Biochemist: How does the starting antibody Fv sit on its target, a MYND-type domain-containing protein?

Target: MGKITDAEEQLKKAVSVRMENGPAYDAAVSVENLGQVHEVKGDLEEARRVRLSHPADIMVCGNYDCPGETFDRSQLLACSGCQSAFYCGRACQVKDWRARHKTFCKKRT

Starting design: VH: EVKLEESGGGLVQPGGSMKLSCAASGFSLSKIQVDWVRQSPEKGLEWVAEIDRKSKGLATNYAESVKGRFTISRDDSRSVVYLQMNNLKPEDTGIYYCTGVEFKYWGQGTTLTVSS VL: DIVLTQSPASLAVSLGQRATISCRASESVTLGLLIFLNWFQQKAGQPPKFLIYAASNLQSGVPARFSGSGSGTDFSLIIHPVEEDDTAVYFCQQNTLKSITFGGGTKLEIK

Predicted structure:
């Protein structure tokens, strides 16, 4: 419990700093990492809010081994189950599903 | 505003060639996969070809009915995807659409007529 | 390839009533909670318009009178209440990693 809360606080700091000063890709990765922390906590609505609450042109594909690029929202697909994780295409969606996201995903009501 | 616009369709004789273009505006084409889909009264909607982005190796795939005759390519500096169509047949007649982001965005289509 | 069979091929529905369109896949188009079955609307002279993503998720701007359901191989699109603007052909589409195919379409007319 305390370790997840500490990670969340560290990532909030990293997002703030990198949005001001860092390269766009590093900021986008920090935002995605914060979204994943909320997935681990079981809070998929907050994971969605965090990923969408920053400038629309600074997002990354949720599949960890996708080539490092930033995307805008119009170039990404939401997970069809929870609508809280975002991917550059179906292949990356399936890879992340199998590797990680299936453990956390819940149908959005 | 995200827009896709096809061009290059027209009338061609069987055995002829035609090159279609798909121009994008309002987003970066270089970061998405693009597909071609055609539509005819006889076959309905039929997927034709795809090309992935450069960071994914520019991977291409084709419908069996067009393999060896059609070539999809992209020029990201001009924000354009092409479909080169050779040895055209009457059954290739239809409206050709380009589409992106897993079929979320579609152009208005360009009509190809292969008359026998 | 996965064959998508739509039924009926056409239907005429009175204004304000319910239209139900079926799509059956020759093999499953799901992976856990991931559903690779989409719905498109096509009005005369226009390109297909993305209507429903992953069986049941309405695209932005699509009226709430559209709904979708199903999993595995059996899917439905429901329009209720039907309005004049709904005159169109409706297609299901599957987009699994193995292939991409479309249903033959269902023509909806308003009586």
């Amino acid at each position: 419990m305390g370790k997840i809360t500490d990670a969340e606080e560290q990532l909030k700091k990293a997002v703030s700093v990198r949005m001001e000063n860092g390269p766009a890709y590093d900021a986008a990765v920090s935002v995605e990492n914060l979204g994943q922390v909320h997935e681990v906590k079981g809070d998929l609505e907050e994971a969605r809010r965090v990923r969408l609450s920053h400038p629309a042109d600074i997002m990354v594909c949720g599949n960890y081994d996708c080539p490092g690029e930033t995307f805008d929202r119009s170039q990404l697909l939401a997970c069809s189950g929870c609508q809280s994780a975002f991917y550059c295409g179906r292949a990356c969606q399936v890879k992340d599903w199998r590797a990680r996201h299936k453990t956390f995903c819940k149908k959005r009501t | 505003e995200v827009k896709l616009e096809e061009s290059g369709g027209g009338l061609v004789q069987p055995g002829g060639s035609m090159k279609l273009s798909c121009a994008a505006s309002g987003f970066s084409l270089s970061k998405i996969q693009v597909d071609w889909v055609r539509q005819s009264p006889e076959k309905g909607l039929e997927w034709v070809a795809e090309i992935d982005r450069k960071s994914k190796g520019l991977a291409t795939n084709y419908a069996e009915s067009v393999k060896g005759r059609f070539t999809i390519s992209r020029d990201d500096s001009r924000s354009v995807v092409y479909l080169q169509m050779n040895n055209l047949k009457p059954e290739d007649t239809g409206i050709y659409y380009c589409t992106g982001v897993e079929f979320k965005y579609w152009g208005q289509g360009t009509t190809l007529t292969v008359s026998s | 390839d996965i064959v998508l069979t739509q039924s009926p091929a056409s239907l005429a529905v009175s204004l304000g009533q319910r239209a139900t369109i079926s799509c059956r896949a020759s093999e499953s188009v799901t992976l856990g909670l991931l559903i690779f079955l989409n719905w498109f609307q096509q009005k005369a002279g226009q390109p297909p318009k993305f209507l429903i993503y992953a069986a049941s998720n309405l695209q932005s701007g699509v009226p709430a009178r559209f709904s979708g359901s199903g999993s595995g191989t059996d899917f439905s699109l429901i329009i209720h209440p039907v309005e004049e603007d709904d005159t169109a052909v409706y297609f299901c589409q599957q987009n699994t990693l193995k292939s991409i195919t479309f249903g033959g379409g269902t023509k909806l007319e308003i009586k």

Structural biologist: Numbering runs sequentially along each chain; H: and L: mark the binder's heavy and light chains, and unprefixed residues are the target's. The heavy chain covers Glu69, Phe71 and Gln75, while the light chain lies against Ser80 and the helix bearing Arg90, Val94 and Trp97. All structures and binding effects here are predictions, so experiments might disagree.

Biochemist: L:Leu33, in CDR-L1, rests against Trp97, Cys105 and Lys106. What would you anticipate from glutamine in its place?

Structural biologist: Essentially no change in predicted binding. Glutamine keeps the Trp97 contact and hydrogen-bonds to the Cys105 backbone, perhaps offsetting lost packing. The starting design remains our template, which changes only when a variant improves on it.

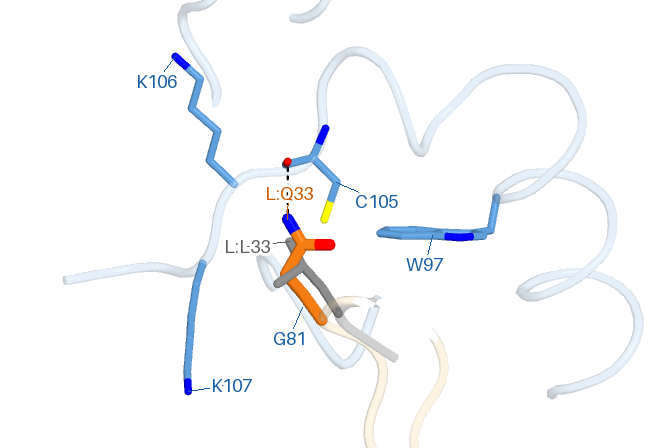
Glutamine (orange) in place of L:Leu33 (gray), with the target's Trp97, Cys105 and Lys106 (blue). These views use one predicted model apiece and draw its polar contacts as dashes; a bond that most other predictions lack is treated as absent in the text.

Biochemist: H:Arg53, in CDR-H2, salt-bridges Glu69 and touches Phe71 and Cys88; L:Asn95, in CDR-L3, contacts Arg90. What do histidine and alanine in their respective places do?

Structural biologist: They greatly weaken predicted binding. Alanine preserves the Arg90 contacts, but histidine only grazes Cys88, making arginine's lost interactions the likelier cause.

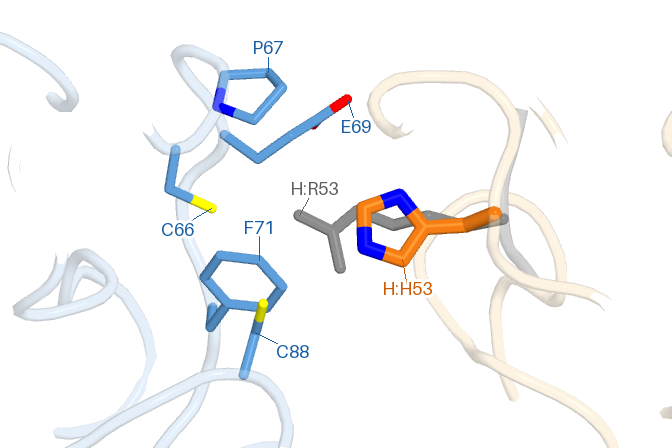
Histidine in place of H:Arg53, with Glu69, Phe71 and Cys88.

Biochemist: With valine in place of L:Ile35, which brushes Ser80, is binding tightened or loosened?

Structural biologist: Seemingly neither, in the model. Valine hydrogen-bonds to Ser80 through backbone, so the missing methyl group probably matters little.

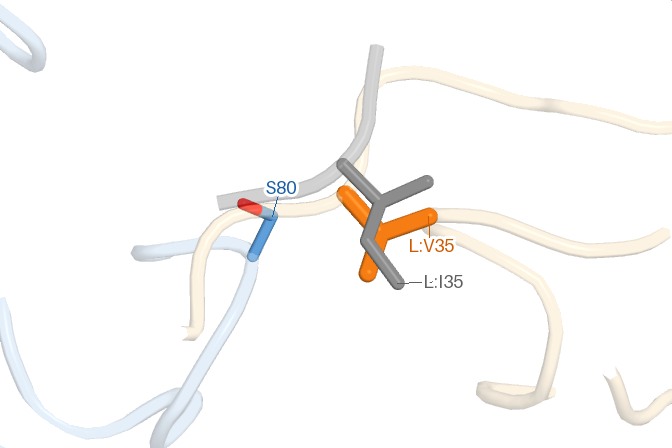
Valine in place of L:Ile35, with Ser80.

Biochemist: Suppose isoleucine stands in place of L:Leu31, which leans on Trp97. What happens?

Structural biologist: Little change is expected. Packing shifts to Val94, and L:Ile35 gains a backbone hydrogen bond to Ser80, apparently an even trade.

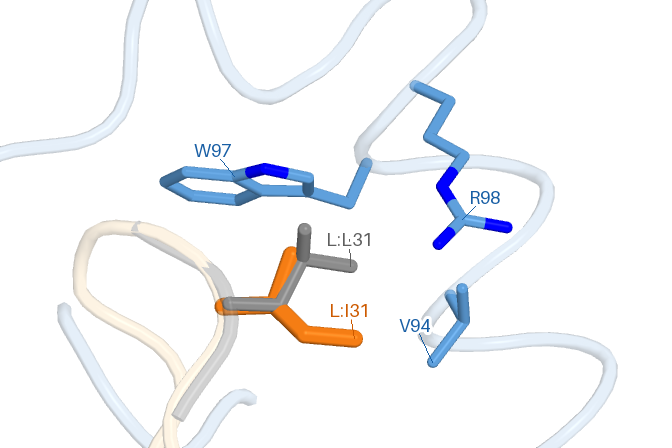
Isoleucine in place of L:Leu31, with Val94 and Trp97.

Biochemist: L:Asn57, in CDR-L2, hydrogen-bonds to Gln83 and the Ser80 backbone. What would you expect from tyrosine in its place?

Structural biologist: A predicted improvement, and this variant becomes the template. Tyrosine bonds to the Gly81 backbone and lies against Gln83 and Arg108. Its longer reach and broad ring may outweigh some packing lost by the heavy chain.

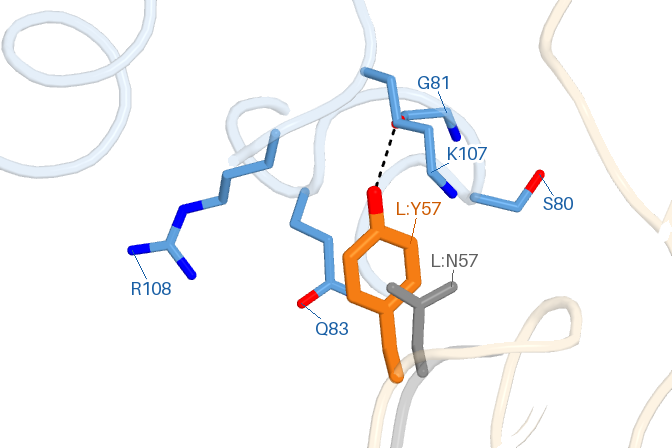
Tyrosine in place of L:Asn57, with Gly81, Gln83 and Arg108.

Biochemist: H:Lys56 touches Pro67, and L:Thr96 makes a backbone hydrogen bond to Arg90. What do glutamine and glutamate in their respective places do?

Structural biologist: They weaken modelled binding. Glutamine still meets Pro67, but glutamate hardly reaches Arg90, and H:Lys31 slips off Gln75. Either mutation could be responsible.

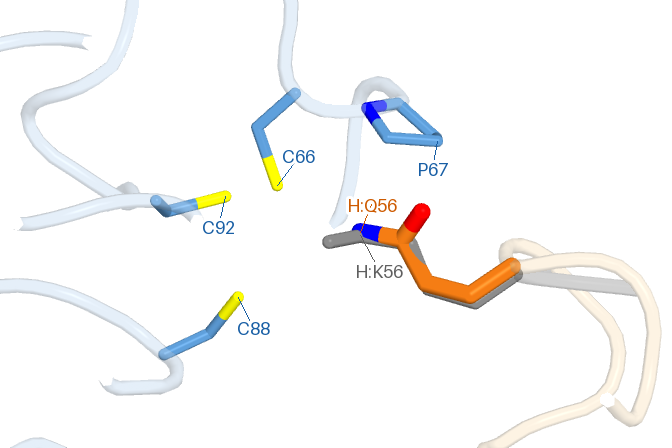
Glutamine in place of H:Lys56, with Pro67 and Cys92.

Biochemist: L:Leu34 sits against Gln93 and Trp97. Does proline in its place tighten or loosen binding?

Structural biologist: It loosens it, going by the prediction. Proline keeps Trp97 but loses Gln93, and its ring may constrain the loop unfavorably.

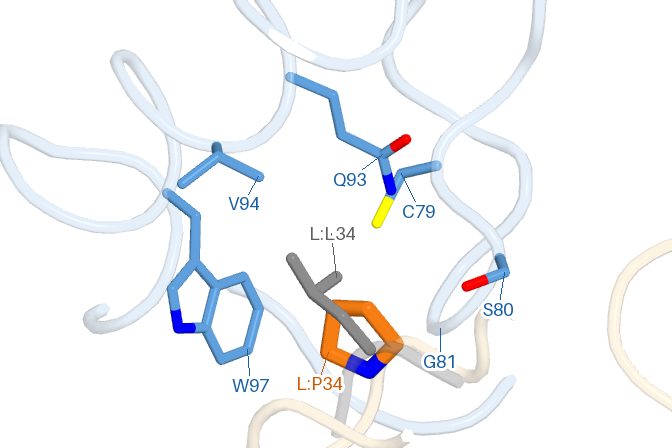
Proline in place of L:Leu34, with Gln93 and Trp97.

Biochemist: H:Lys31, in CDR-H1, bonds to the Thr70 backbone and touches Phe71 and Gln75; L:Leu33 now contacts Cys105 and Lys106. Suppose arginine and glutamine take their respective places?

Structural biologist: Binding is predicted to improve, and both join the template. Arginine adds a salt bridge to Glu69, while glutamine hydrogen-bonds to Trp97 and the backbones of Lys102 and Cys105. Glutamine alone is neutral in the starting design, but it bonds more extensively here, so either may contribute.

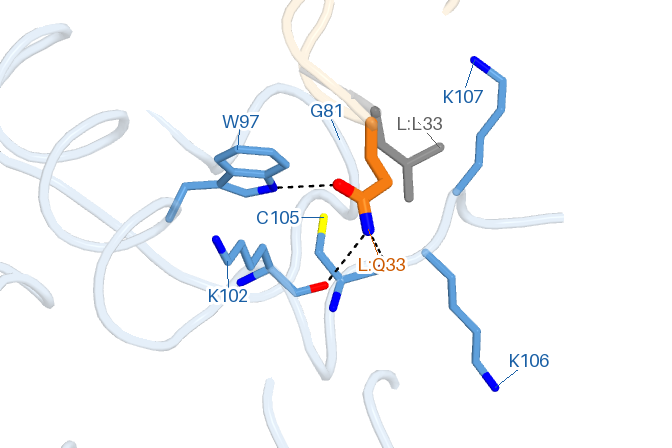
Glutamine in place of L:Leu33, with Trp97, Lys102 and Cys105.

Biochemist: L:Gly32 only skims Trp97. What would you anticipate from phenylalanine in its place?

Structural biologist: A steep predicted decline. Phenylalanine reaches Val94 and Arg98 and makes a backbone bond to Trp97, but L:Leu31 and L:Gln33 lose their hold on that tryptophan. The added bulk probably displaces the loop.

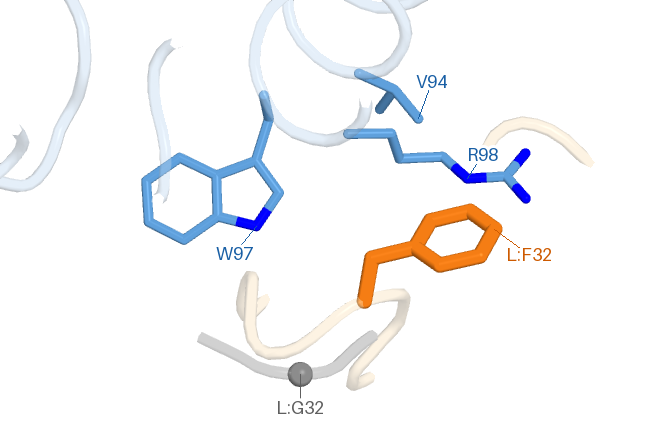
Phenylalanine in place of L:Gly32, with Val94, Trp97 and Arg98, the old binder overlaid on the new pose.

Biochemist: What does histidine in place of H:Arg53 do alone, given arginine's contacts with Glu69, Phe71 and Cys88?

Structural biologist: It weakens computed binding. Only a faint Cys88 contact survives. Shorter and mostly uncharged, histidine seems unable to replace either the salt bridge or the packing.

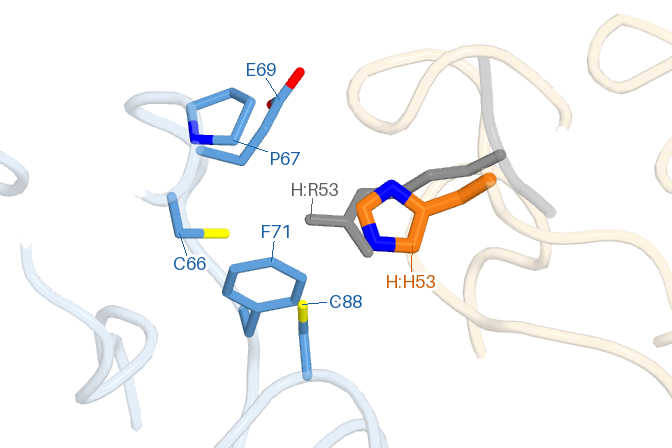
Histidine in place of H:Arg53, with Glu69, Phe71 and Cys88.

Biochemist: With histidine in place of L:Gly32, at the edge of Trp97, is binding tighter or looser?

Structural biologist: Much looser, by the look of the model. Histidine makes the same contacts as phenylalanine, while L:Leu31 leaves Trp97 and L:Gln33 loses its bonds to Trp97 and Lys102. A more polar ring appears disruptive too.

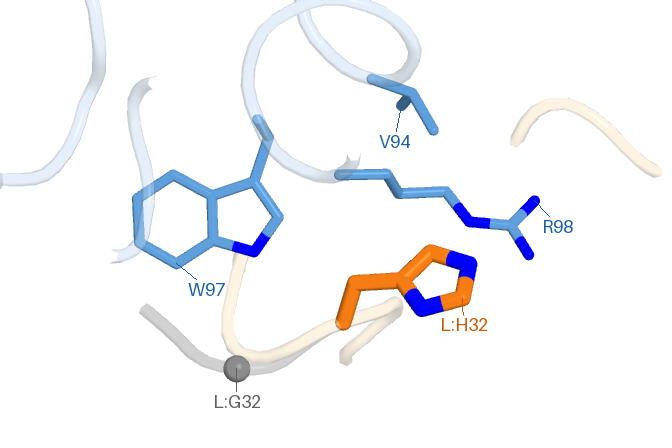
Histidine in place of L:Gly32, with Val94, Trp97 and Arg98, the old binder overlaid on the new pose.

Biochemist: Suppose tyrosine goes in place of H:Lys56, against Pro67. What happens?

Structural biologist: Binding is expected to weaken. Tyrosine keeps Pro67 and adds Cys92, so the contacts don't explain it. Both substitutions here remove a positive charge, which might matter.

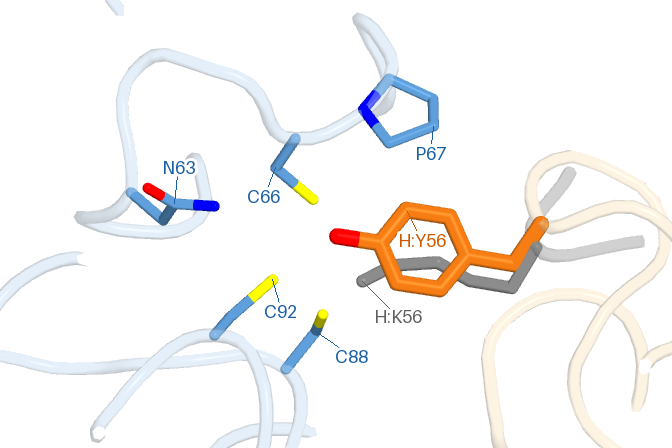
Tyrosine in place of H:Lys56, with Pro67 and Cys92.

Biochemist: L:Leu31 meets Trp97, and L:Phe36 covers Arg90 and Val94. What would you expect from tyrosine and isoleucine in their respective places?

Structural biologist: A large computed decline. Tyrosine scarcely meets Trp97, isoleucine retains only Arg90, and L:Gln33 loses hydrogen bonds. The fit against the helix probably suffers, though neither mutation can be blamed alone.

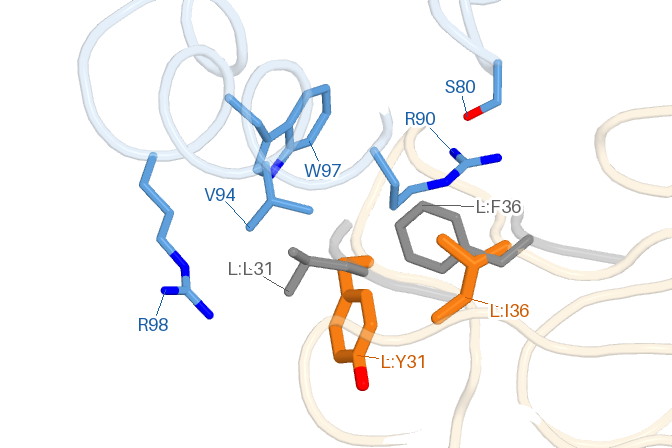
Tyrosine in place of L:Leu31 and isoleucine in place of L:Phe36, with Arg90, Val94 and Trp97.

Biochemist: The framework residue L:Tyr53 bonds to the Ala78 backbone and touches Ala78, Ser80 and Gln83. What does glutamate in its place do?

Structural biologist: It strengthens predicted binding and enters the template. Glutamate merely brushes Ala78 and Gln83, while L:Leu31 gains contact with Val94. These contacts don't readily explain the gain.

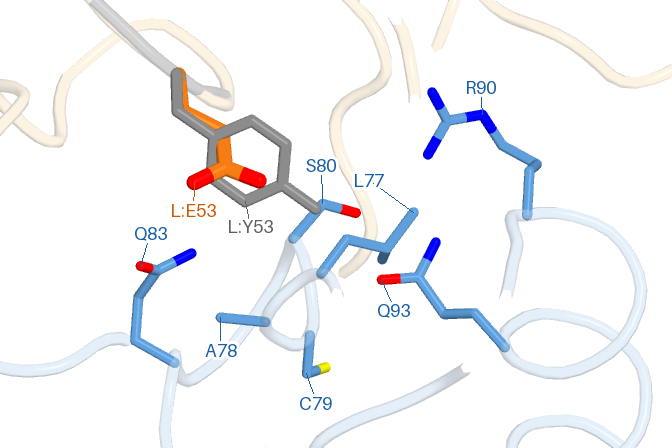
Glutamate in place of L:Tyr53, with Ala78, Ser80 and Gln83.

Biochemist: H:Tyr105, in CDR-H3, touches Ser74 and bonds to its backbone; L:Gly32 still skims Trp97. With tryptophan and leucine in their respective places, is binding tightened or loosened?

Structural biologist: Greatly loosened, the model suggests. Tryptophan keeps the packing but loses the bond. Leucine meets Trp97 and Arg98, while its neighbors lose Trp97 contacts. That echoes the other glycine replacements, although both mutations may contribute.

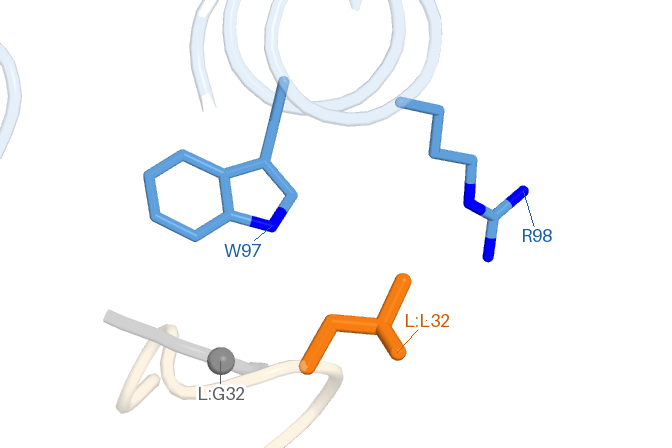
Leucine in place of L:Gly32, with Trp97 and Arg98.

Biochemist: Which design comes out best overall?

Structural biologist: The one with arginine in place of H:Lys31, glutamine in place of L:Leu33, glutamate in place of L:Tyr53 and tyrosine in place of L:Asn57. Its predicted binding is far better than the starting design's, and its interface is confidently modelled.

Final design: VH: EVKLEESGGGLVQPGGSMKLSCAASGFSLSRIQVDWVRQSPEKGLEWVAEIDRKSKGLATNYAESVKGRFTISRDDSRSVVYLQMNNLKPEDTGIYYCTGVEFKYWGQGTTLTVSS VL: DIVLTQSPASLAVSLGQRATISCRASESVTLGQLIFLNWFQQKAGQPPKFLIEAASYLQSGVPARFSGSGSGTDFSLIIHPVEEDDTAVYFCQQNTLKSITFGGGTKLEIK

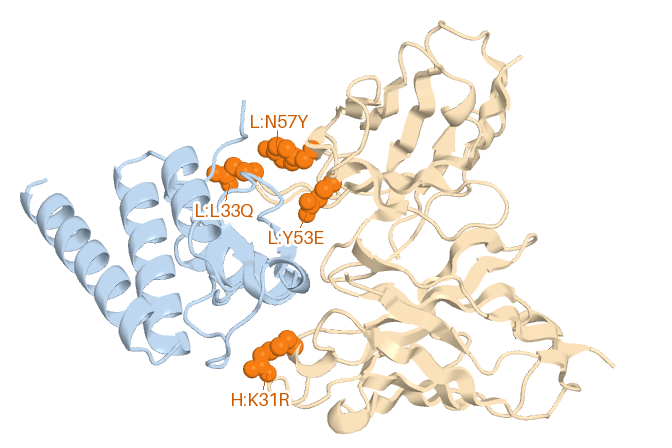
The final complex, with the target pale blue, the binder pale orange and the mutated side chains as orange spheres.

Biochemist: So what does this target want from a binder?

Structural biologist: Around Glu69 and Phe71, the predictions favor long, positive side chains that both pair and pack, H:Arg31 and H:Arg53, with H:Lys56 kept beside Pro67. Along the Arg90 to Trp97 helix, they favor hydrophobic L:Leu31, L:Leu34 and L:Phe36, with L:Gln33 supplying hydrogen bonds. They also prefer aromatic L:Tyr57 against Gln83 and Arg108 and, for unclear reasons, L:Glu53. They argue against histidine in place of H:Arg53, tyrosine in place of H:Lys56, proline in place of L:Leu34 and especially bulk in place of L:Gly32, where new contacts seem to cost the neighboring residues their grip on Trp97.